User: The target is an ACT domain-containing protein from Thermodesulfobacteriota.

Target sequence: MDNRFIMTAFGKDRPGITADVTKLLYENGCNLEETTMTLLADEFTVILLFSCKDEHIDDQLLMECRRLERDKGISAFVRPLAKKREPKKSGFTELVLHV

Starting antibody Fv, numbered sequentially along each chain: VH: DVQLQESGPSLVKPSQTLSLTCSVTGDSIELAGWSWIRKFPGNRLEYMGYVVSSGNTGYNPSLKSRISITRDTSKNQYYLDLNSVTTEDTATYYCANPSREYWGQGTLVTVSA VL: DIVLTQSPATLSVTPGNSVSLSCRASQSVRTRLHWYQQKSHESPRLLIKFASTLASGIPSRFSGSGSGTDFTLSINSVETEDFGMYFCQQDKPDIDTFGGGTKLEIK

Co-folded model of the target and the binder:
Amino acid sequence: MDNRFIMTAFGKDRPGITADVTKLLYENGCNLEETTMTLLADEFTVILLFSCKDEHIDDQLLMECRRLERDKGISAFVRPLAKKREPKKSGFTELVLHV
Amino acid sequence: DVQLQESGPSLVKPSQTLSLTCSVTGDSIELAGWSWIRKFPGNRLEYMGYVVSSGNTGYNPSLKSRISITRDTSKNQYYLDLNSVTTEDTATYYCANPSREYWGQGTLVTVSA
Amino acid sequence: DIVLTQSPATLSVTPGNSVSLSCRASQSVRTRLHWYQQKSHESPRLLIKFASTLASGIPSRFSGSGSGTDFTLSINSVETEDFGMYFCQQDKPDIDTFGGGTKLEIK
Repeated sequence: MDNRFIMTAFGKDRPGITADVTKLLYENGCNLEETTMTLLADEFTVILLFSCKDEHIDDQLLMECRRLERDKGISAFVRPLAKKREPKKSGFTELVLHV
Repeated sequence: DVQLQESGPSLVKPSQTLSLTCSVTGDSIELAGWSWIRKFPGNRLEYMGYVVSSGNTGYNPSLKSRISITRDTSKNQYYLDLNSVTTEDTATYYCANPSREYWGQGTLVTVSA
Repeated sequence: DIVLTQSPATLSVTPGNSVSLSCRASQSVRTRLHWYQQKSHESPRLLIKFASTLASGIPSRFSGSGSGTDFTLSINSVETEDFGMYFCQQDKPDIDTFGGGTKLEIK
């Protein structure tokens, strides 16, 4: 199981903002597992659950979040999650329990 | 086109605070990070830091105890304060837009007793 | 800190000839390496972004290549307006660094 992370990103909505955030994951060899996004009062908000193969990616991800803010005006925050879970399944069982 | 203009004193005494203004026209500072960079005698460039529209900043660690970058979006200006200057802070100071495609003309600040 | 070492420090060239300028990084910067020109009494001018992408309005005689730690700026058929200083820069936030520069001068 690769290292897992959660990222929260937000900024003023504009064309290409989703691509800017997901490109960060792709360029760092990360695999997007789940995402939820919403738009409130012209603010784009996204939460991403993803995994990365590089054992030492943590500092790089922090760097990439700062780069998103400086270059694109997107505030992004990332933190690691525990690696104890089975590979991610669909969301079906979880949806039944929480809906 | 985007234009940036530095302004402030050209001479500052040691131990004082160096304060500069960057005035921006042709673009809004409400997006992304706006930077300060300086060039020392001898052609060495140093990135100093940036401020984004939210007020968040990023500073060069070598300056972190002395630097403050702020902005006023209503005036479309952002500012550099560098505390406790020494003669080693003598440099030409530039402001630059997020992509660094546009730079101010630069202002020489001399730190001398 | 990421150290960028530019070579040569000075390069003398006759207009019409081609040149290559080197920038070596102390650790990988992937493709996040940019090139600037600075002439006397002017501000830096962005030439190449992301190692190889020509900035807007820059003549096609300029080109960039490389990734990781070794980067090259090439000027094909140098023109008289090309003389001046050339700097490379890596853009890691808060710890951006510049190379020491290469002076391109008339032979």

Expert: Every structure and every effect on binding here is a computed prediction, not a measurement.

User: Would heavy-chain Tyr50Arg with light-chain Pro93Phe be worth keeping?

Expert: No, predicted binding declines sharply. Tyr50, in CDR-H2, hydrogen-bonds to target Arg66 and rests against Arg70, while Pro93, in CDR-L3, nestles against target Met63, Arg66, Arg67 and Arg70. The variant has no reliable placement. Added positive charge or bulk beside these arginines could be responsible.

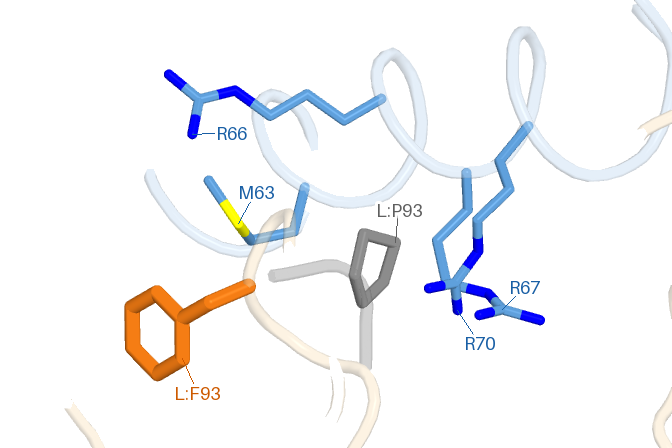
Light-chain Pro93Phe (old side chain gray, new orange) with target Met63, Arg66, Arg67 and Arg70 (blue). Only one of the repeated predictions is pictured each time, with dashes for its possible hydrogen bonds; the description keeps to bonds found in a majority of the models.

User: If the binder carried light-chain Lys92Tyr and Pro93Thr, would binding get stronger?

Expert: Yes, it is predicted to strengthen, making this design the current lead. Lys92 touches only target Met63. Tyr92 keeps that contact, hydrogen-bonds to Gln60, and meets Arg67 through packing and a backbone hydrogen bond. Thr93 trades proline's packing for a backbone hydrogen bond to target Arg70. The gain belongs to the pair, and comes despite losing the heavy-chain Tyr50 hydrogen bond and light-chain Asp91's salt bridge to target Arg67.

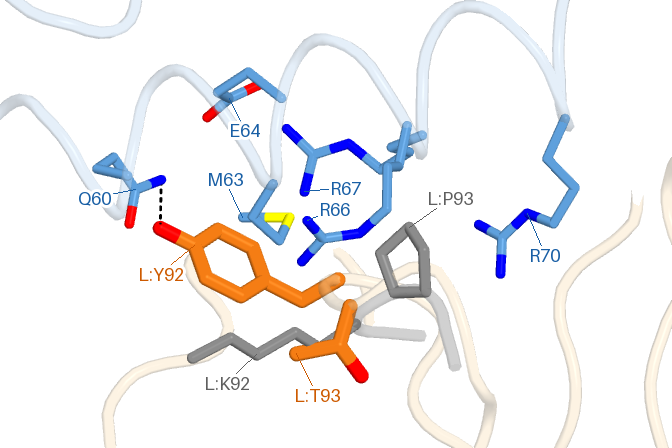
Light-chain Lys92Tyr and Pro93Thr with target Gln60, Met63, Glu64, Arg66, Arg67 and Arg70.

User: Does heavy-chain Tyr50Lys bind more tightly or more loosely than the current lead?

Expert: Far more loosely, by prediction, with no dependable binding position. The tyrosine ring lies against target Arg70. Lysine probably suffers both from removing that flat surface and from bringing positive charge near the arginine.

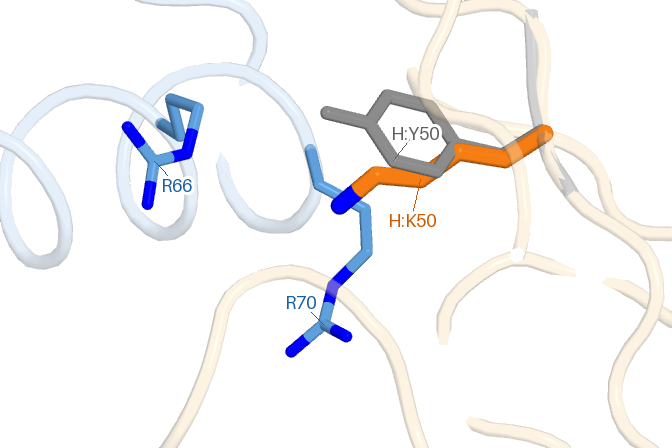
Heavy-chain Tyr50Lys, overlaid on the earlier pose, with target Arg66 and Arg70.

User: Is heavy-chain Leu31Gly with light-chain Arg32Ile worth adopting?

Expert: No, computed binding falls steeply, and the placement becomes uncertain. Leu31, in CDR-H1, touches target Lys12 and shares a backbone hydrogen bond with Gly73. Arg32, in CDR-L1, leans on target Arg67 and salt-bridges Asp71. Glycine has no side chain to pack and isoleucine no charge to pair, so either could matter.

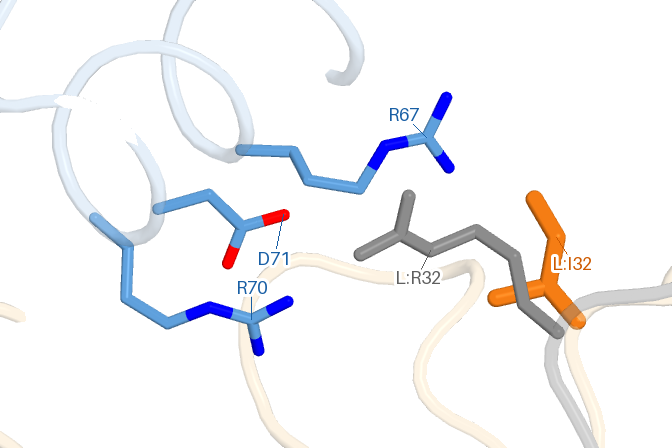
Light-chain Arg32Ile, overlaid on the earlier pose, with target Arg67, Arg70 and Asp71.

User: Would light-chain Arg30Thr and Tyr92Phe strengthen binding?

Expert: No, it is expected to weaken. Arg30, in CDR-L1, hydrogen-bonds to target Asn28 and salt-bridges Glu64, whereas the shorter threonine makes no lasting contact. Phe92 still touches target Met63 but, lacking a hydroxyl, loses the bond to Gln60. The losses can't be weighed separately.

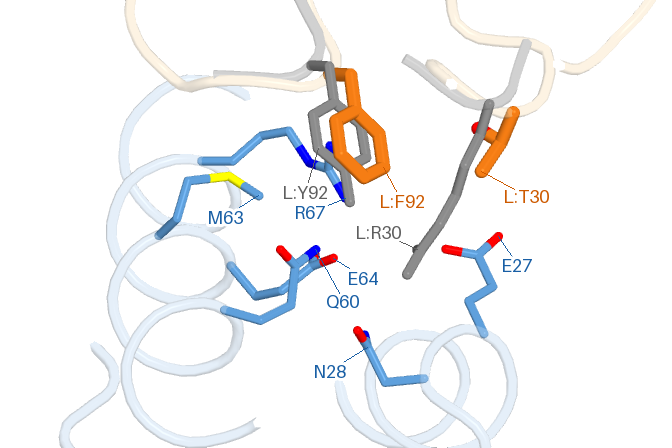
Light-chain Arg30Thr and Tyr92Phe with target Glu27, Asn28, Gln60, Met63, Glu64 and Arg67.

User: Is binding tighter or looser with light-chain Arg30Pro and Tyr92Gly?

Expert: Much looser, according to the prediction. Pro30 loses arginine's links to target Asn28 and Glu64, and Gly92 only grazes Met63, giving up Gln60 and Arg67. Both mutations may also disturb their loops, since proline restricts a backbone and glycine loosens it.

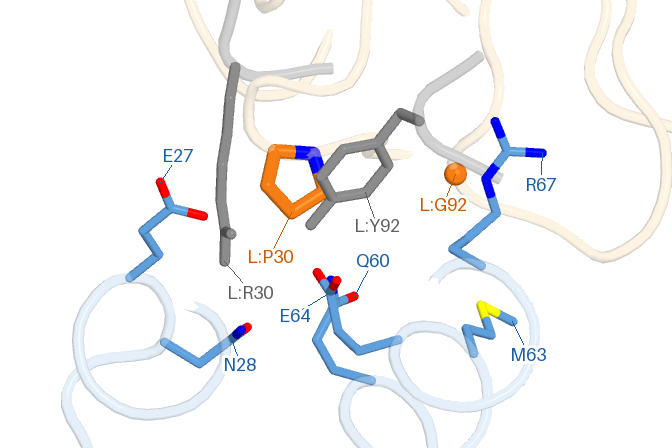
Light-chain Arg30Pro and Tyr92Gly with target Glu27, Asn28, Gln60, Met63, Glu64 and Arg67.

User: Would heavy-chain Asn56Asp with light-chain Asp91Glu be worth keeping?

Expert: No, modelled binding declines greatly. Asn56, in CDR-H2, hydrogen-bonds to target Glu69, and aspartate replaces that bond with facing negative charges. Glu91 stays near the like-charged target Asp71, and its backbone bond shifts from Arg70 to Arg67. Repulsion is a plausible cause, though neither mutation is isolated.

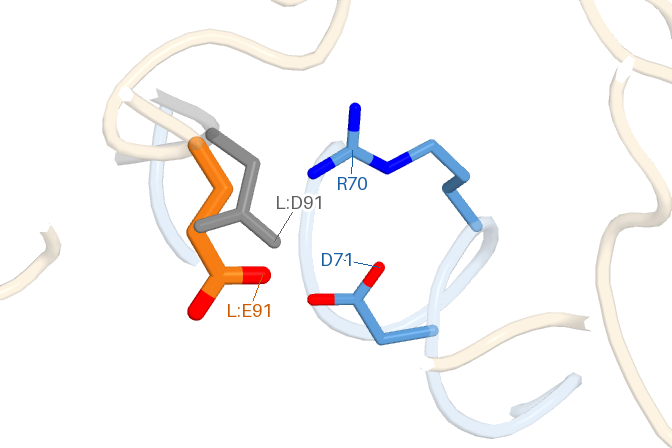
Light-chain Asp91Glu with target Arg70 and Asp71.

User: If the binder carried light-chain Thr93Gln, would it bind more strongly?

Expert: No, predicted binding stays about the same, so Thr93 remains. Both residues hydrogen-bond to target Arg70 through their backbone, which may explain why this side-chain swap matters little.

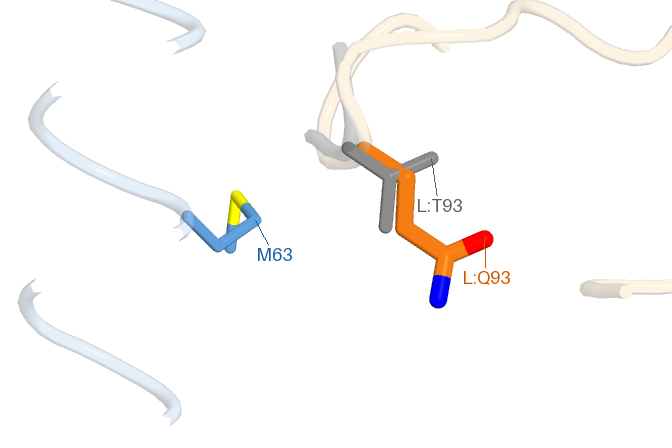
Light-chain Thr93Gln with target Met63.

User: Does light-chain Tyr92Ala bind more tightly or more loosely than the current lead?

Expert: More loosely, in the prediction. Alanine keeps the backbone bond to target Arg67 but loses the Gln60 hydrogen bond and the packing on Met63 and Arg67. As a lone mutation, it suggests that the tyrosine side chain itself contributes.

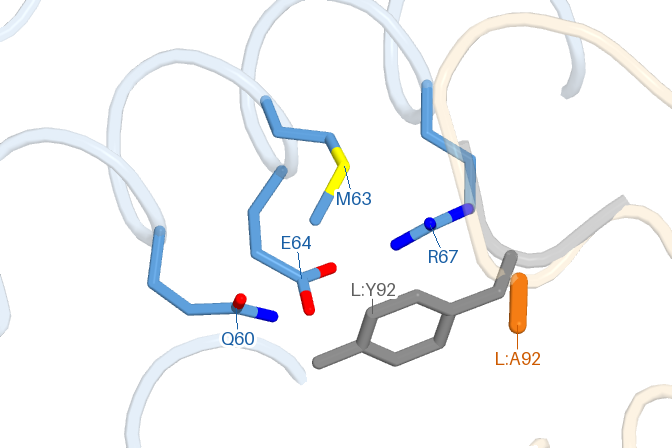
Light-chain Tyr92Ala with target Gln60, Met63, Glu64 and Arg67.

User: Is light-chain Tyr92Asp worth adopting?

Expert: No, computed binding declines. Aspartate gains a salt bridge to target Arg67, but sits near negatively charged Glu64 and gives up tyrosine's packing and Gln60 bond. The new charge pair apparently can't replace a large polar ring.

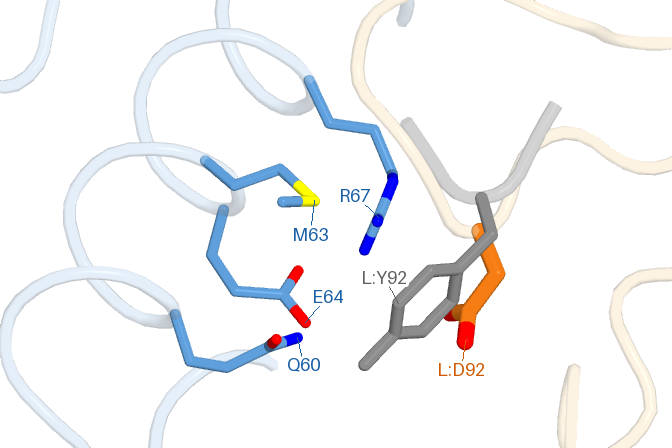
Light-chain Tyr92Asp with target Gln60, Met63, Glu64 and Arg67.

User: Would heavy-chain Arg100Glu and light-chain Arg30Gly strengthen binding?

Expert: No, it is predicted to weaken greatly. In CDR-H3, Glu100 exchanges an awkward like-charge approach to target Arg70 for a salt bridge with Lys72. But Gly30 loses target Asn28 and Glu64, and the heavy-chain Asn56 hydrogen bond and light-chain Arg32 salt bridge also disappear. These losses may outweigh the local gain.

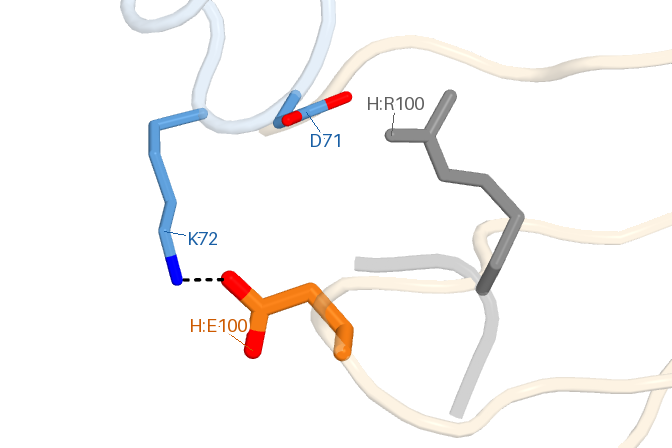
Heavy-chain Arg100Glu, with the old binder overlaid on the new pose, beside target Asp71 and Lys72.

User: Is binding tighter or looser with heavy-chain Gly33Ser?

Expert: Looser, as modelled. Serine keeps this CDR-H1 position's backbone bond to target Arg70 and adds packing and a side-chain hydrogen bond there. However, heavy-chain Asn56 loses its bond to target Glu69, and light-chain Asp94 its packing on target Arg66. Even a small side chain may nudge neighboring loops out of place.

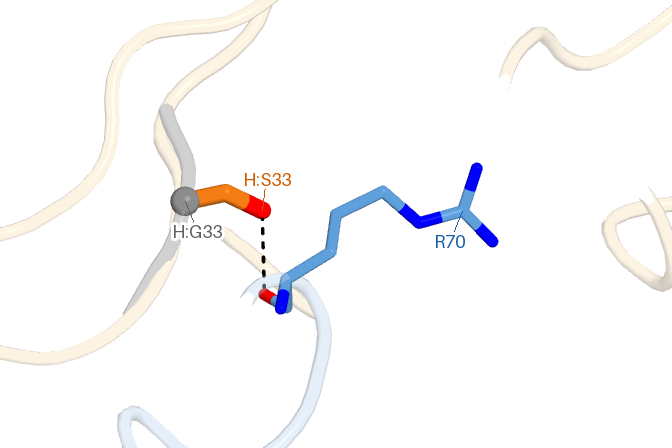
Heavy-chain Gly33Ser with target Arg70.

User: Would light-chain Arg32Phe be worth keeping?

Expert: No, predicted binding declines. Phenylalanine still packs on target Arg67 and removes the positive charge near Arg67 and Arg70, but forfeits the salt bridge to Asp71. Light-chain Arg30 also loses target Asn28. Arginine's pairing seems worth its like-charged neighbors.

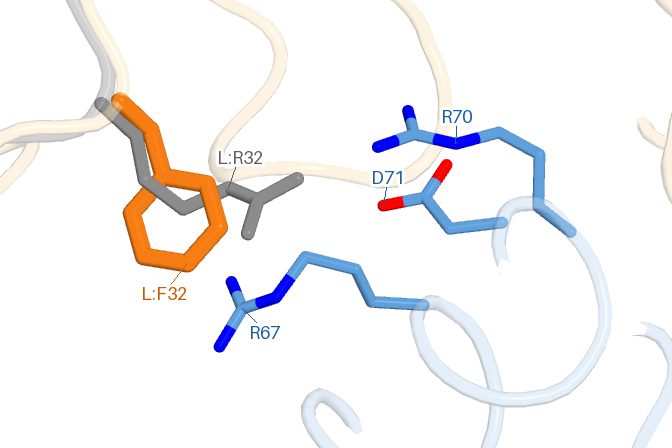
Light-chain Arg32Phe with target Arg67, Arg70 and Asp71.

User: If the binder carried heavy-chain Tyr50Gly and Asn56Glu, would binding get stronger?

Expert: No, it is expected to be far weaker, with no trustworthy arrangement of the complex. Glycine removes the ring against target Arg70, and glutamate puts negative charge where asparagine bonds to target Glu69. Either could be costly.

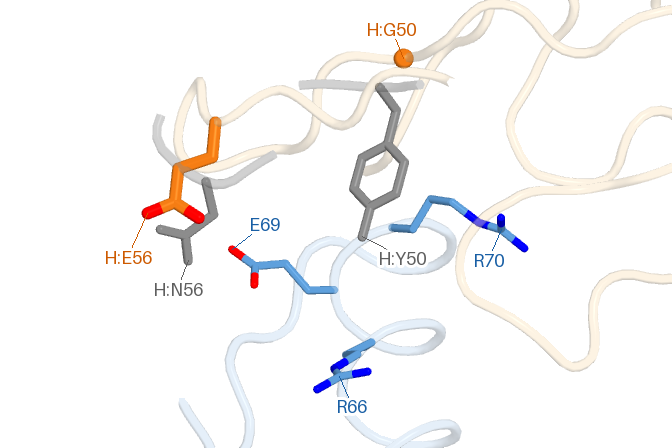
Heavy-chain Tyr50Gly and Asn56Glu with target Arg66, Glu69 and Arg70.

User: Does heavy-chain Arg100Asn with light-chain Tyr92Phe bind more tightly or more loosely?

Expert: More loosely, by prediction. Asn100 removes the like charge near target Arg70 but finds no stable partner. Phe92 merely rests on target Gln60, losing the hydrogen bond and its contacts with Met63 and Arg67. The missing hydroxyl may matter, but phenylalanine again comes with another mutation.

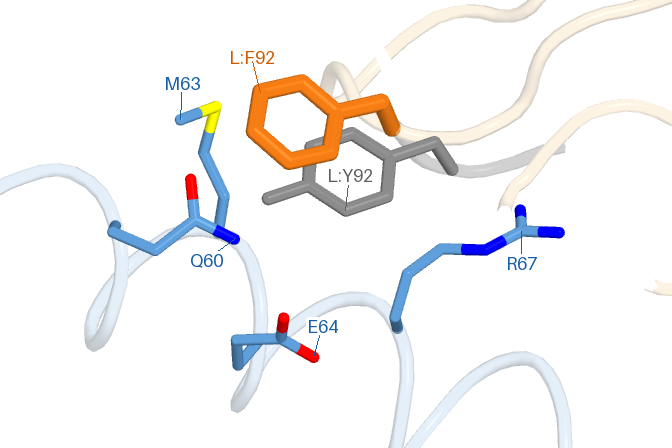
Light-chain Tyr92Phe with target Gln60, Met63, Glu64 and Arg67.

User: Is light-chain Asp94Val worth adopting?

Expert: Yes, predicted binding improves, and this design becomes the current lead. Valine keeps the packing on target Arg66 and the backbone bond to Arg70, while losing aspartate's salt bridge to Arg66. The contacts alone don't explain the gain, though valine may suit the nonpolar stem of that arginine.

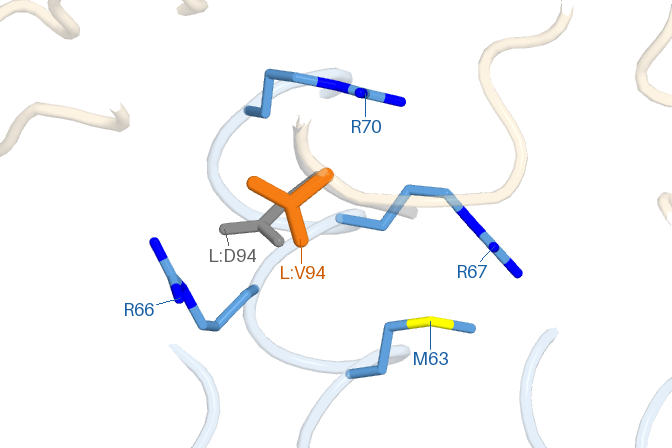
Light-chain Asp94Val with target Met63, Arg66, Arg67 and Arg70.

User: Would heavy-chain Val52Arg and light-chain Asp91Trp strengthen binding?

Expert: No, computed binding is far weaker than the current lead's, and no convincing placement emerges. Val52, in CDR-H2, sits against target Glu69, and Asp91 bonds through its backbone to target Arg70. Both replacements are much larger and may crowd the interface.

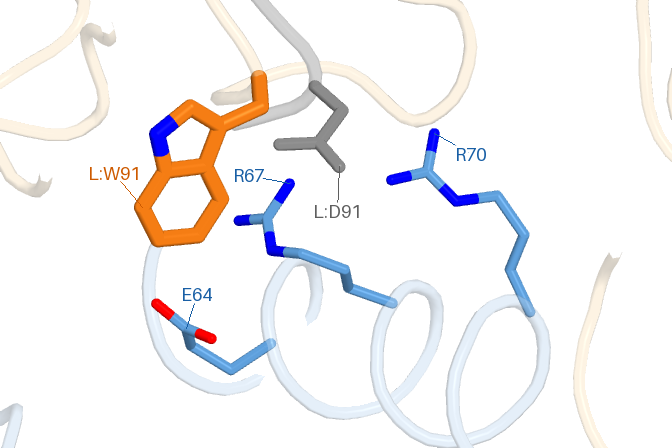
Light-chain Asp91Trp with target Glu64, Arg67 and Arg70.

User: Which design is best overall, and what does this target want from a binder?

Expert: The best carries light-chain Lys92Tyr, Pro93Thr and Asp94Val. It is predicted to bind far better than the start, with moderate confidence in its interface.

Final sequence: VH: DVQLQESGPSLVKPSQTLSLTCSVTGDSIELAGWSWIRKFPGNRLEYMGYVVSSGNTGYNPSLKSRISITRDTSKNQYYLDLNSVTTEDTATYYCANPSREYWGQGTLVTVSA VL: DIVLTQSPATLSVTPGNSVSLSCRASQSVRTRLHWYQQKSHESPRLLIKFASTLASGIPSRFSGSGSGTDFTLSINSVETEDFGMYFCQQDYTVIDTFGGGTKLEIK

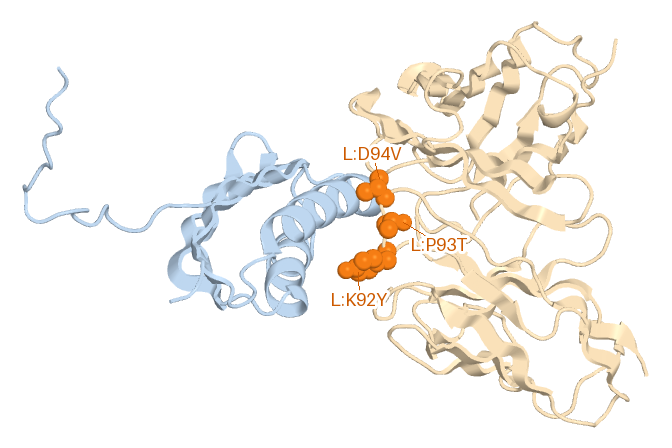
The final complex, with the target pale blue, the binder pale orange and the mutated side chains as orange spheres.

The predictions favor gripping the target's helical stretch from Gln60 to Lys72, centered on Arg70. That arginine meets the heavy-chain Tyr50 ring, a salt bridge from light-chain Asp96, and the backbones of heavy-chain Gly33 and light-chain residues 91, 93 and 94.

In the light chain, they favor tyrosine at 92 to span target Gln60, Met63 and Arg67, threonine or glutamine at 93, and valine over aspartate at 94. Arginines at 30 and 32 pair with target Glu64 and Asp71. In the heavy chain, they favor tyrosine at 50, glycine at 33, and neutral Val52 and Asn56 beside target Glu69, although the evidence for those last two, like that for light-chain Arg30, comes from paired mutations.

They argue against losing the rings at heavy-chain 50 or light-chain 92 and, less certainly, against negative charge at heavy-chain 56 or extra bulk at heavy-chain 52 and light-chain 91. Even on this highly charged surface, a new salt bridge does not ensure better predicted binding, especially when it costs existing packing or hydrogen bonds.